# Designing a minibinder against the hydrogenase maturation protease of Prochlorothrix hollandica

Target sequence: MGKTLGKTLIIGYGNTLRQDDGVGYGMAETVAEWGLPGVTCRSVHQLTPDLALLLVEVEQVIFIDVFRWQGEPGDRPSYRVEPVAVGGTRNPVGHSCNPRSILALGRSLFGATCTATWLLIPGQDFGFGETLSPLTIAAQAEALAYLNAILIPDAPS

Starting binder: GKSFSEILINFLEQVLRDMPRMSEESLRLILRRFERAKEKFNPEELAIYRRVRRAIKRYLRRRRR

Predicted starting complex, target first:
């Protein structure tokens, strides 16, 4: 008999006033509304170093962000899932923290042992506005289905 | 690589820089965590932590007004 004992932290980030750059923020809000036990969500406009403290409490962290799609017009881009490598612990002046530095801080200062993953959503439009492009909407839907599938534990057998 | 002390000091400096973008929940968590840990800080670590603590407390008072 197996139980899922893991705790998951979802961190969605981005600028909700720059069209597709807000998709990560919005996805974390959507996942939070699912009310899943063992899942904690944070929606932020920028990553900050305090998030490293949250890593101690969880078995995995998923960072949700946008990437700029530059593919050919006939392509059908989808979300990507990539491991987060440990980075340096210092961010240059004027730059936000990134997932690599947050993971490094959590491990070095607080003993975090969680796995860290990027969930990356293709973005096309980054002008002023709150509206997601059709490309990003479609990829978001696929990524939400992925999150639903991995975050809802199987019944014990 | 960097020593634990260097990493801790850099973290606290980053908190000072980014404080306006952090939640009150996070600022209070930092205070709770590090008030317990400060007994093990060397003088340099303690000095930077005291600056961070003052800044957090001032920031939280301003939000109450």
């Amino acid at each position: 008999m197996g139980k899922t004992l893991g705790k998951t932290l979802i961190i969605g980030y981005g600028n909700t006033l720059r069209q597709d750059d807000g998709v990560g923020y919005g996805m974390a809000e959507t996942v939070a509304e699912w009310g899943l036990p063992g899942v904690t969500c944070r929606s932020v406009h920028q990553l900050t170093p305090d998030l490293a403290l949250l890593l101690v409490e969880v078995e995995q962290v998923i960072f949700i962000d946008v990437f700029r799609w530059q593919g050919e017009p006939g392509d059908r881009p989808s979300y990507r899932v990539e491991p987060v490598a440990v980075g340096g612990t210092r961010n240059p002046v004027g730059h936000s923290c990134n997932p690599r530095s947050i993971l490094a801080l959590g491990r070095s200062l607080f003993g975090a042992t969680c796995t860290a993953t990027w969930l990356l959503i293709p973005g096309q439009d980054f002008g002023f506005g709150e509206t997601l492009s059709p490309l990003t909407i479609a990829a978001q839907a696929e990524a939400l289905a992925y999150l639903n599938a991995i975050l809802i534990p199987d019944a014990p057998s | 690589g960097k020593s634990f002390s260097e990493i801790l000091i850099n973290f606290l400096e980053q908190v000072l820089r980014d404080m306006p973008r952090m939640s009150e929940e996070s600022l209070r968590l930092i205070l709770r965590r590090f008030e317990r840990a400060k007994e093990k800080f060397n003088p340099e670590e303690l000095a930077i932590y005291r600056r961070v603590r003052r800044a957090i407390k001032r920031y939280l008072r301003r939000r109450r007004r």

All structures and binding outcomes here are computed predictions, not measurements.

## 1. Binder positions 2, 7 and 33

The predicted consequence of K2→M, I7→T and R33→Y is stronger binding. Methionine removes a positive charge near target R90 and packs against that arginine. T7 keeps target T89 and L109 but gives up S108. In helix 2, Y33 retains target F110, reaches L53 and hydrogen-bonds to the L109 backbone. Less repulsion and better hydrophobic cover could both contribute. This variant becomes the parent, the design on which subsequent trials build.

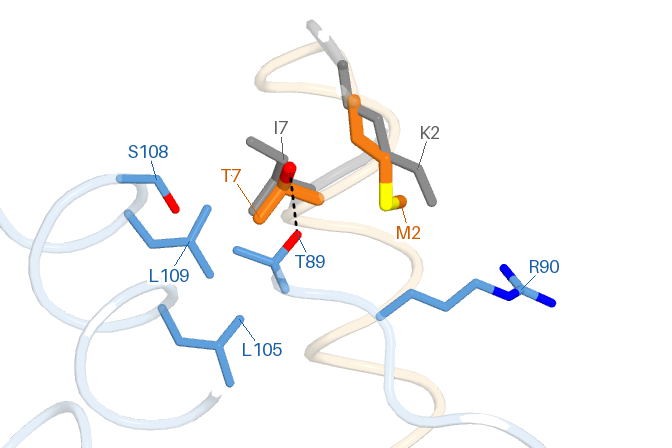
I7→T and K2→M near target T89, R90 and L109, with old side chains gray, new ones orange and target residues blue. Here and below, any dashes link polar atoms that lie close in one sampled model; the discussion ignores those that don't recur across predictions.

## 2. Binder positions 10, 11, 15 and 34

Swapped into the parent, N10→D, F11→Y, V15→W and F34→L sharply impair predicted binding. The variant has no reliable placement, so only the parent's contacts offer clues. F11 lies against target P49, L105, L109 and F110, V15 grazes P49, and F34 rests on F110. Tryptophan may crowd this patch while leucine covers less of it. The parent stays.

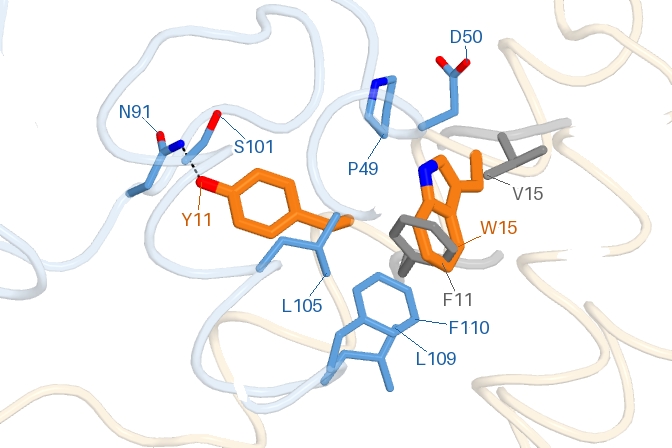
F11→Y and V15→W beside target P49, L105, L109 and F110.

## 3. Binder positions 4, 21, 22 and 29

With the parent as the baseline, F4→L, R21→T, M22→K and L29→F greatly lower predicted affinity. No dependable complex emerges. The parent's F4 and L29 meet target L109 and L53, R21 hydrogen-bonds to Q46, and M22, in the loop between helices, covers T48, P49 and D50. Threonine may be too short and lysine too polar for these roles. None is kept.

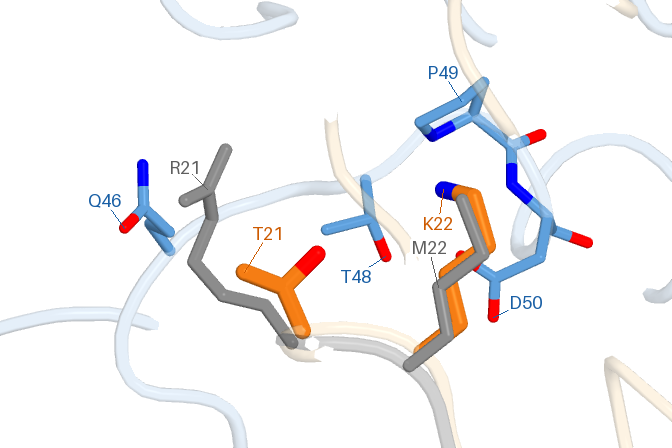
M22→K and R21→T near target Q46, T48, P49 and D50, with the variant overlaid on the parent's pose.

## 4. Binder positions 10, 22 and 34

With N10→D, M22→A and F34→E, the modelled association seems to deteriorate. D10 loses the hydrogen bond to the target's T89 backbone and only brushes R90 and N91. A22 reaches just D50, and E34 leaves target F110. Binder Y33 also loses target L53. New packing by binder L8, V15 and D18 apparently cannot offset the lost hydrophobic cover, and the parent is retained.

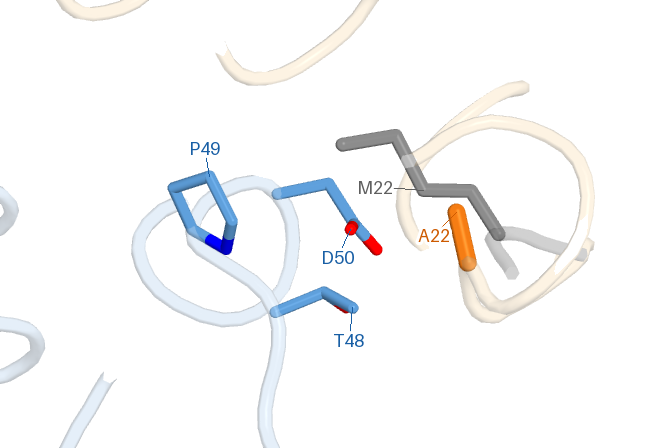
M22→A beside target T48, P49 and D50.

## 5. Binder positions 10, 14 and 21

The expected consequence of N10→D, Q14→M and R21→Y is strengthened binding. Here D10 forms a salt bridge with target R90. M14 keeps target P49 and adds L105, extending the nonpolar contact around binder F11, while Y21 still packs against target Q46. Each gives up a hydrogen bond, which suggests that charge pairing and packing can more than replace those bonds. All three enter the parent.

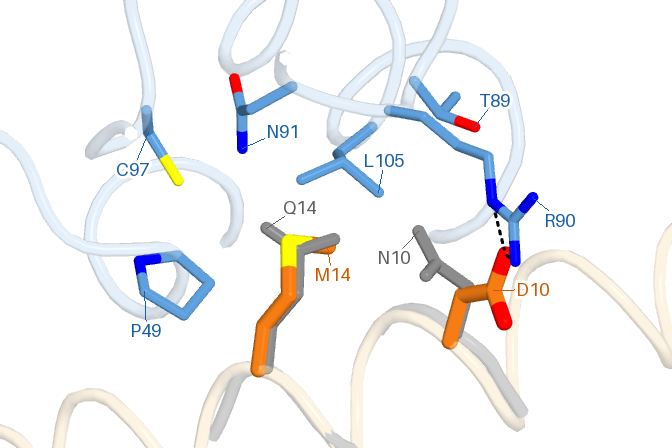
Q14→M and N10→D among target P49, T89, R90 and L105.

## 6. Binder positions 10, 26 and 33

Introduced into the parent, D10→L, S26→N and Y33→H leave predicted binding about the same. L10 trades the salt bridge to target R90 for packing on H95. N26 hydrogen-bonds to target D50 as serine does, and H33 keeps F110 but not L53. Binder I30 picks up target L53 as L29 releases it. The salt bridge thus appears dispensable, but with no gain the parent stands.

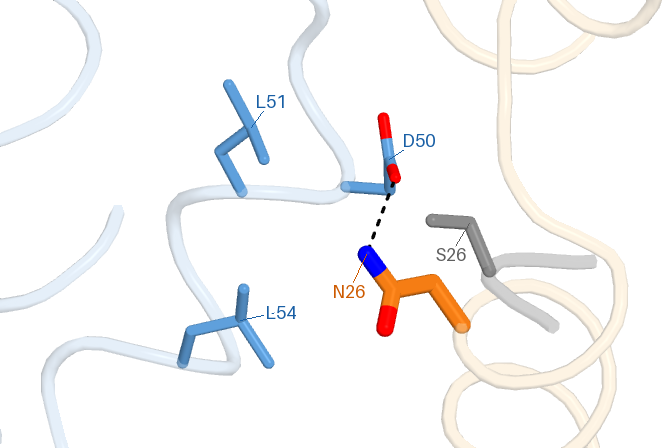
S26→N beside target D50, L51 and L54.

## 7. Binder positions 4, 7, 10 and 34

Relative to the parent, F4→V, T7→K, D10→E and F34→Y cut predicted affinity steeply. The binder's position becomes uncertain. Valine may fall short of target L109, and lysine puts a positive charge near that leucine and R90. E10 retains the charge that pairs with target R90, while Y34 adds a hydroxyl to the ring meeting F110. Their effects cannot be separated, and all are dropped.

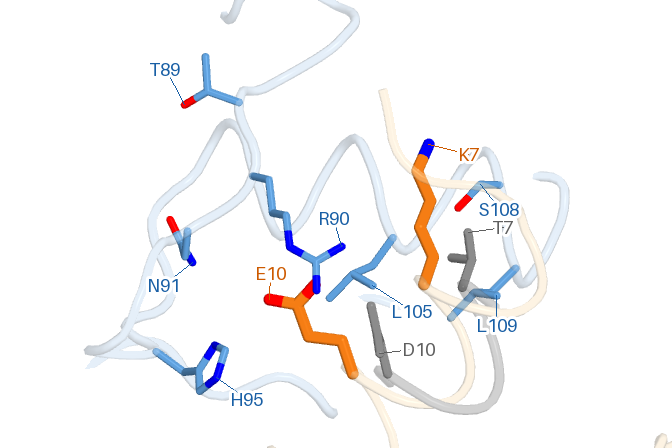
T7→K and D10→E near target T89, R90 and L109.

## 8. Binder positions 22, 25 and 26

With M22→Y, E25→D and S26→K, the computed association seems to deteriorate badly. The binder adopts a different pose. Y22 loses target T48 and scarcely reaches D50, and the shorter D25 makes no salt bridge to R42 on the target's strand. K26 does pair with target D50, so a new salt bridge is no guarantee of a better prediction. The parent is unchanged.

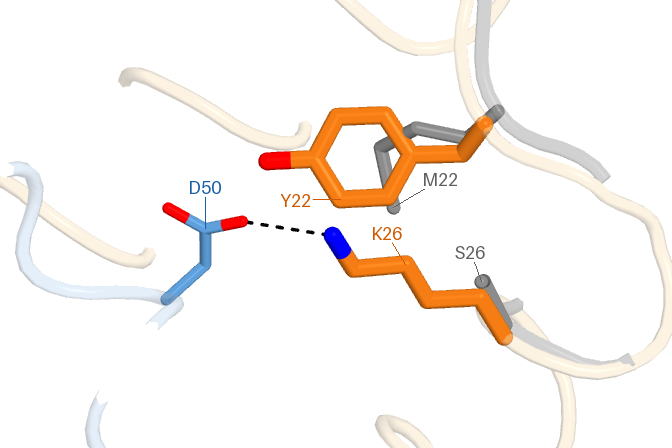
S26→K and M22→Y near target D50, with the parent overlaid on the new pose.

## 9. Binder positions 4, 11 and 33

The predicted consequence of F4→Y, F11→V and Y33→L is much weaker binding. The model finds no convincing arrangement. Valine probably cannot span target P49 to F110 as F11 does. L33 removes another ring from target F110 and L53, and Y4 brings a hydroxyl toward L109. The set is discarded.

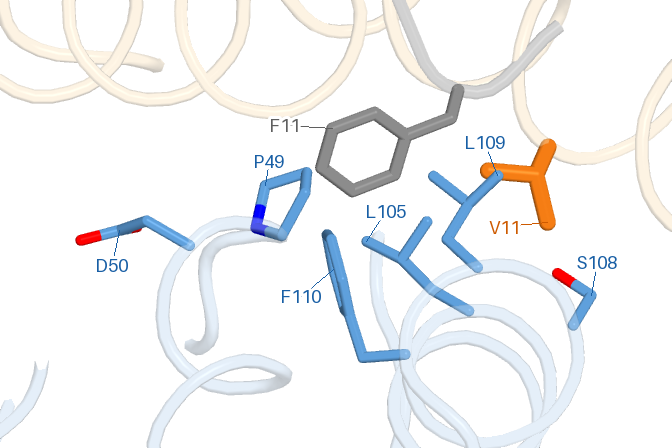
F11→V facing target P49, L105, L109 and F110.

## 10. Binder positions 22, 25 and 34

Swapped into the parent, M22→F, E25→R and F34→H severely impair predicted binding. No trustworthy pose remains. R25 would face target R42 with a like charge in place of a salt bridge. A rigid ring may fit target T48 and D50 less well than methionine, and histidine is a more polar partner for F110. The parent carries on.

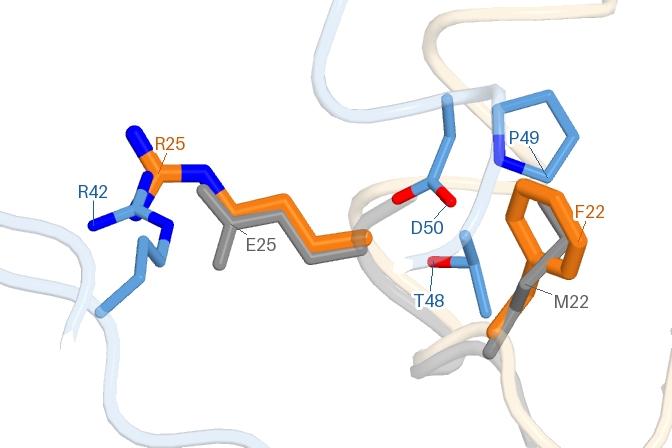
M22→F and E25→R near target R42, T48 and D50, with the variant overlaid on the parent's pose.

## 11. Binder positions 7, 17 and 22

Against the parent baseline, T7→S, R17→G and M22→F lower expected affinity by a wide margin. The complex is again poorly defined. Serine removes a methyl group near target T89 and L109, and phenylalanine again displaces the loop methionine. Binder R17 only skims target N91, H95 and C97, but glycine there could loosen helix 1. Nothing is carried forward.

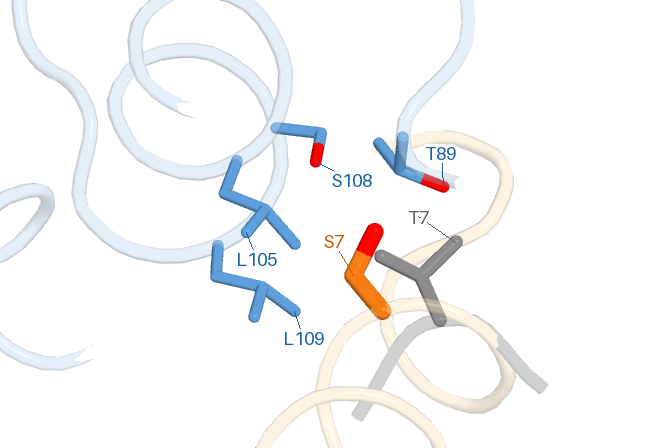
T7→S near target T89 and L109, with the variant overlaid on the parent's pose.

## 12. Binder positions 8, 11 and 30

With L8→R, F11→Y and I30→S, the predicted association seems to worsen greatly. The binder has no settled placement. In the parent, L8 grazes target L109, F11 covers the nonpolar patch and I30 packs against target D50. All three substitutions add polarity, and those at 8 and 30 might also disturb the binder's own packing. The parent is kept.

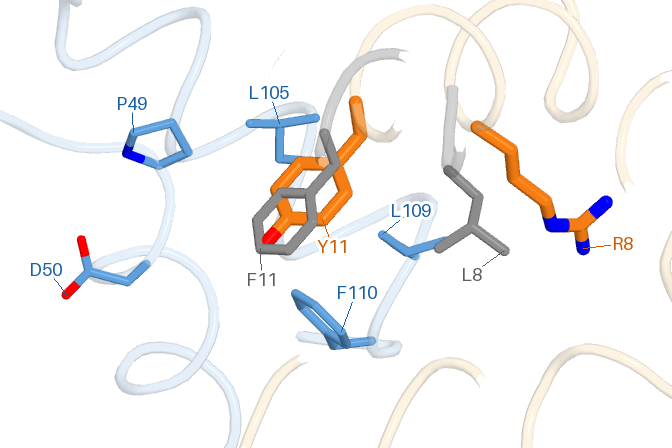
F11→Y and L8→R near target P49, L105, L109 and F110.

## 13. Binder positions 19, 26, 37 and 39

The computed consequence of M19→I, S26→N, A37→R and E39→D is stronger binding. Only N26 steadily touches the target, keeping serine's hydrogen bond and packing with D50. Binder M22 regains target P49, but both that contact and N26 also appear in trial 6 without a net gain. The contacts therefore do not explain the improvement. All four substitutions join the parent.

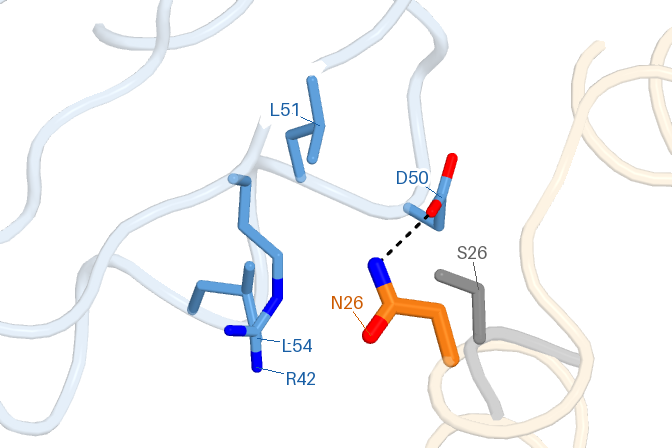
S26→N near target R42, D50, L51 and L54.

## 14. Binder positions 1, 18, 21 and 22

Placed in the parent, G1→E, D18→P, Y21→F and M22→H strongly impair predicted binding. E1 gains a salt bridge to target R90, and H22 hydrogen-bonds to D50 while losing P49. However, P18 leaves target T48 and P49, F21 only brushes Q46 and T48, and binder M14 and V15 lose target L105 and P49 respectively. Proline may distort the end of helix 1, costing more than the polar contacts return. The parent remains.

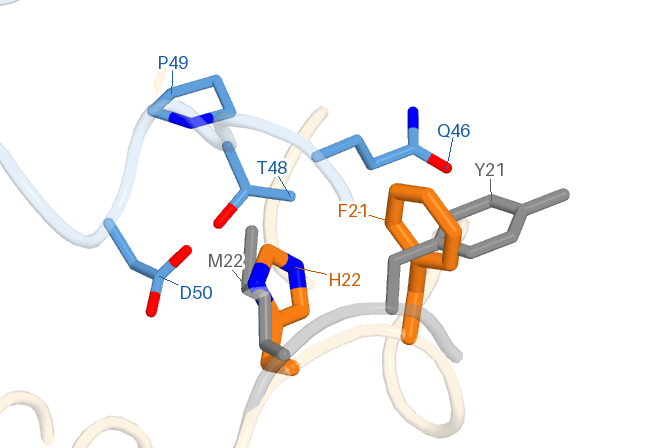
M22→H and Y21→F beside target Q46, T48, P49 and D50.

## 15. Binder positions 15, 17 and 25

With the parent as the baseline, V15→P, R17→S and E25→L greatly reduce predicted affinity. No pose can be trusted. Proline could kink helix 1 where V15 meets target P49, and leucine cannot form the salt bridge to target R42. Serine replaces an arginine with only a marginal contact to target H95. None is adopted.

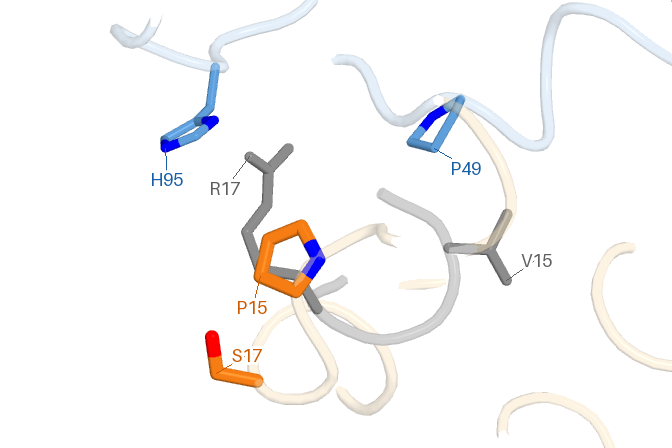
V15→P and R17→S near target P49 and H95, with the variant overlaid on the parent's pose.

## 16. Binder positions 11, 26, 35 and 65

With F11→Y, N26→S, E35→D and R65→Q, the modelled association seems to hold. Y11 keeps target P49, L105, L109 and F110 and adds a hydrogen bond to the P49 backbone. S26 still hydrogen-bonds to target D50, while D35 and Q65 make no lasting contact. Tyrosine can evidently fit here, so the losses in trials 2 and 12 may stem from the accompanying substitutions. The parent is not replaced.

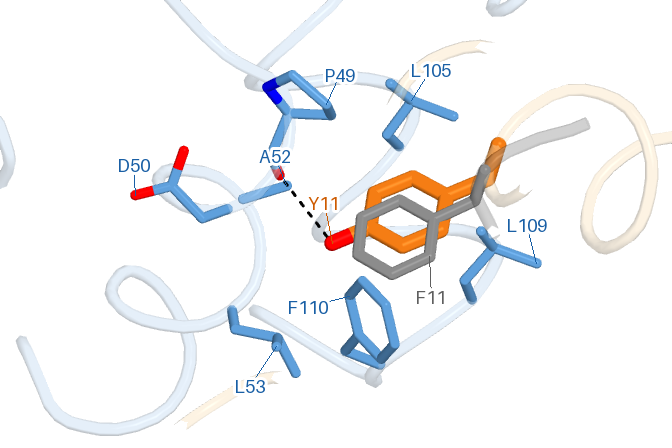
F11→Y among target P49, L105, L109 and F110.

## 17. Binder positions 11, 18 and 30

The expected consequence of F11→H, D18→A and I30→T is greatly weakened binding. The model cannot place the binder reliably. Histidine offers the target's nonpolar patch a smaller, more polar ring than phenylalanine or tyrosine. A18 shortens the side chain lying on target T48 and P49, and T30 reduces the bulk against D50. The parent stays.

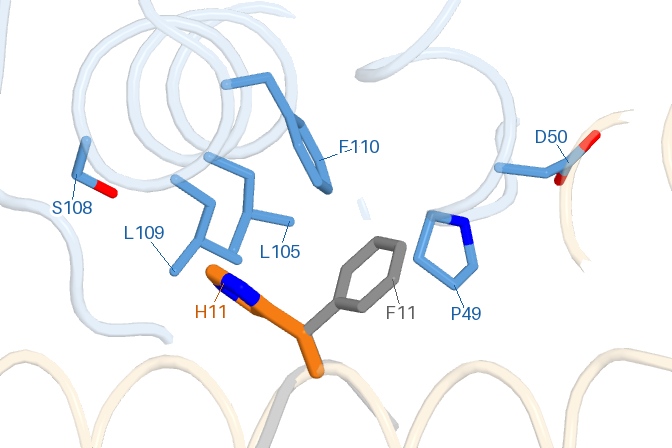
F11→H facing target P49, L105, L109 and F110, with the variant overlaid on the parent's pose.

## 18. Binder positions 4, 11 and 26

Swapped into the parent, F4→V, F11→L and N26→Y heavily impair predicted binding. No clear binding mode survives. Both rings that meet target L109 become smaller aliphatic groups, suggesting that hydrophobicity alone is not enough. Tyrosine may also be too bulky for the site beside target D50. These substitutions are set aside.

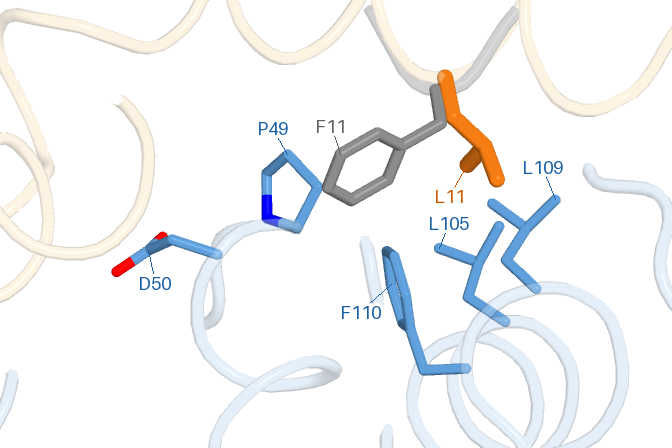
F11→L facing target P49, L105, L109 and F110, with the variant overlaid on the parent's pose.

## The resulting design

The best design combines the substitutions of trials 1, 5 and 13. It is predicted to bind far better than the starting binder, with a confidently modelled interface.

Final binder: GMSFSETLIDFLEMVLRDIPYMSEENLRLILRYFERRKDKFNPEELAIYRRVRRAIKRYLRRRRR

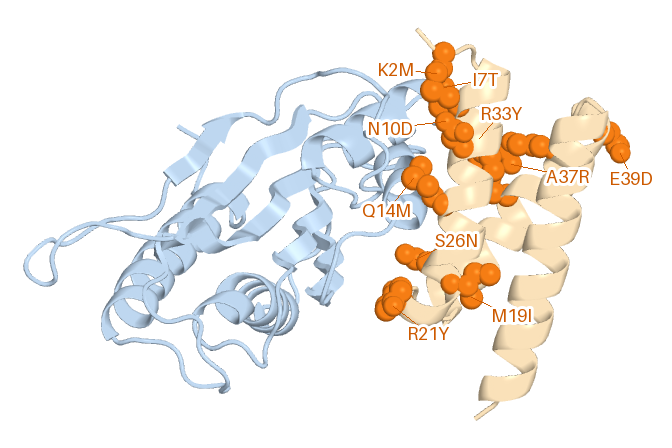
The whole final complex, with the target pale blue, the binder pale orange and side chains that differ from the start shown as orange spheres.

## What this target wants from a binder

The predictions favor broad hydrophobic cover of target P49, L53, L105, L109 and F110. Binder position 11 is central and suits phenylalanine or tyrosine. Around it, F4 and T7 meet target L109, M14 and V15 meet P49, and L29, Y33 and F34 cover L53 and F110.

Along target Q46 to D50, the favored binder residues are Y21, D18, a flexible M22, I30 and a small hydrogen-bond donor at 26, either serine or asparagine. Binder E25 supplies the charge and reach for target R42. Near target R90, the preferred design has neutral M2, while position 10 accepts aspartate or leucine.

The predictions argue against smaller side chains at 11, proline or glycine within helix 1, bulky residues at 26, and trading packing for new polar contacts. Every variant that replaces binder F4, D18, M22, E25, I30 or F34 fares worse. Because no substitution is tested alone, these preferences remain inferences from combinations.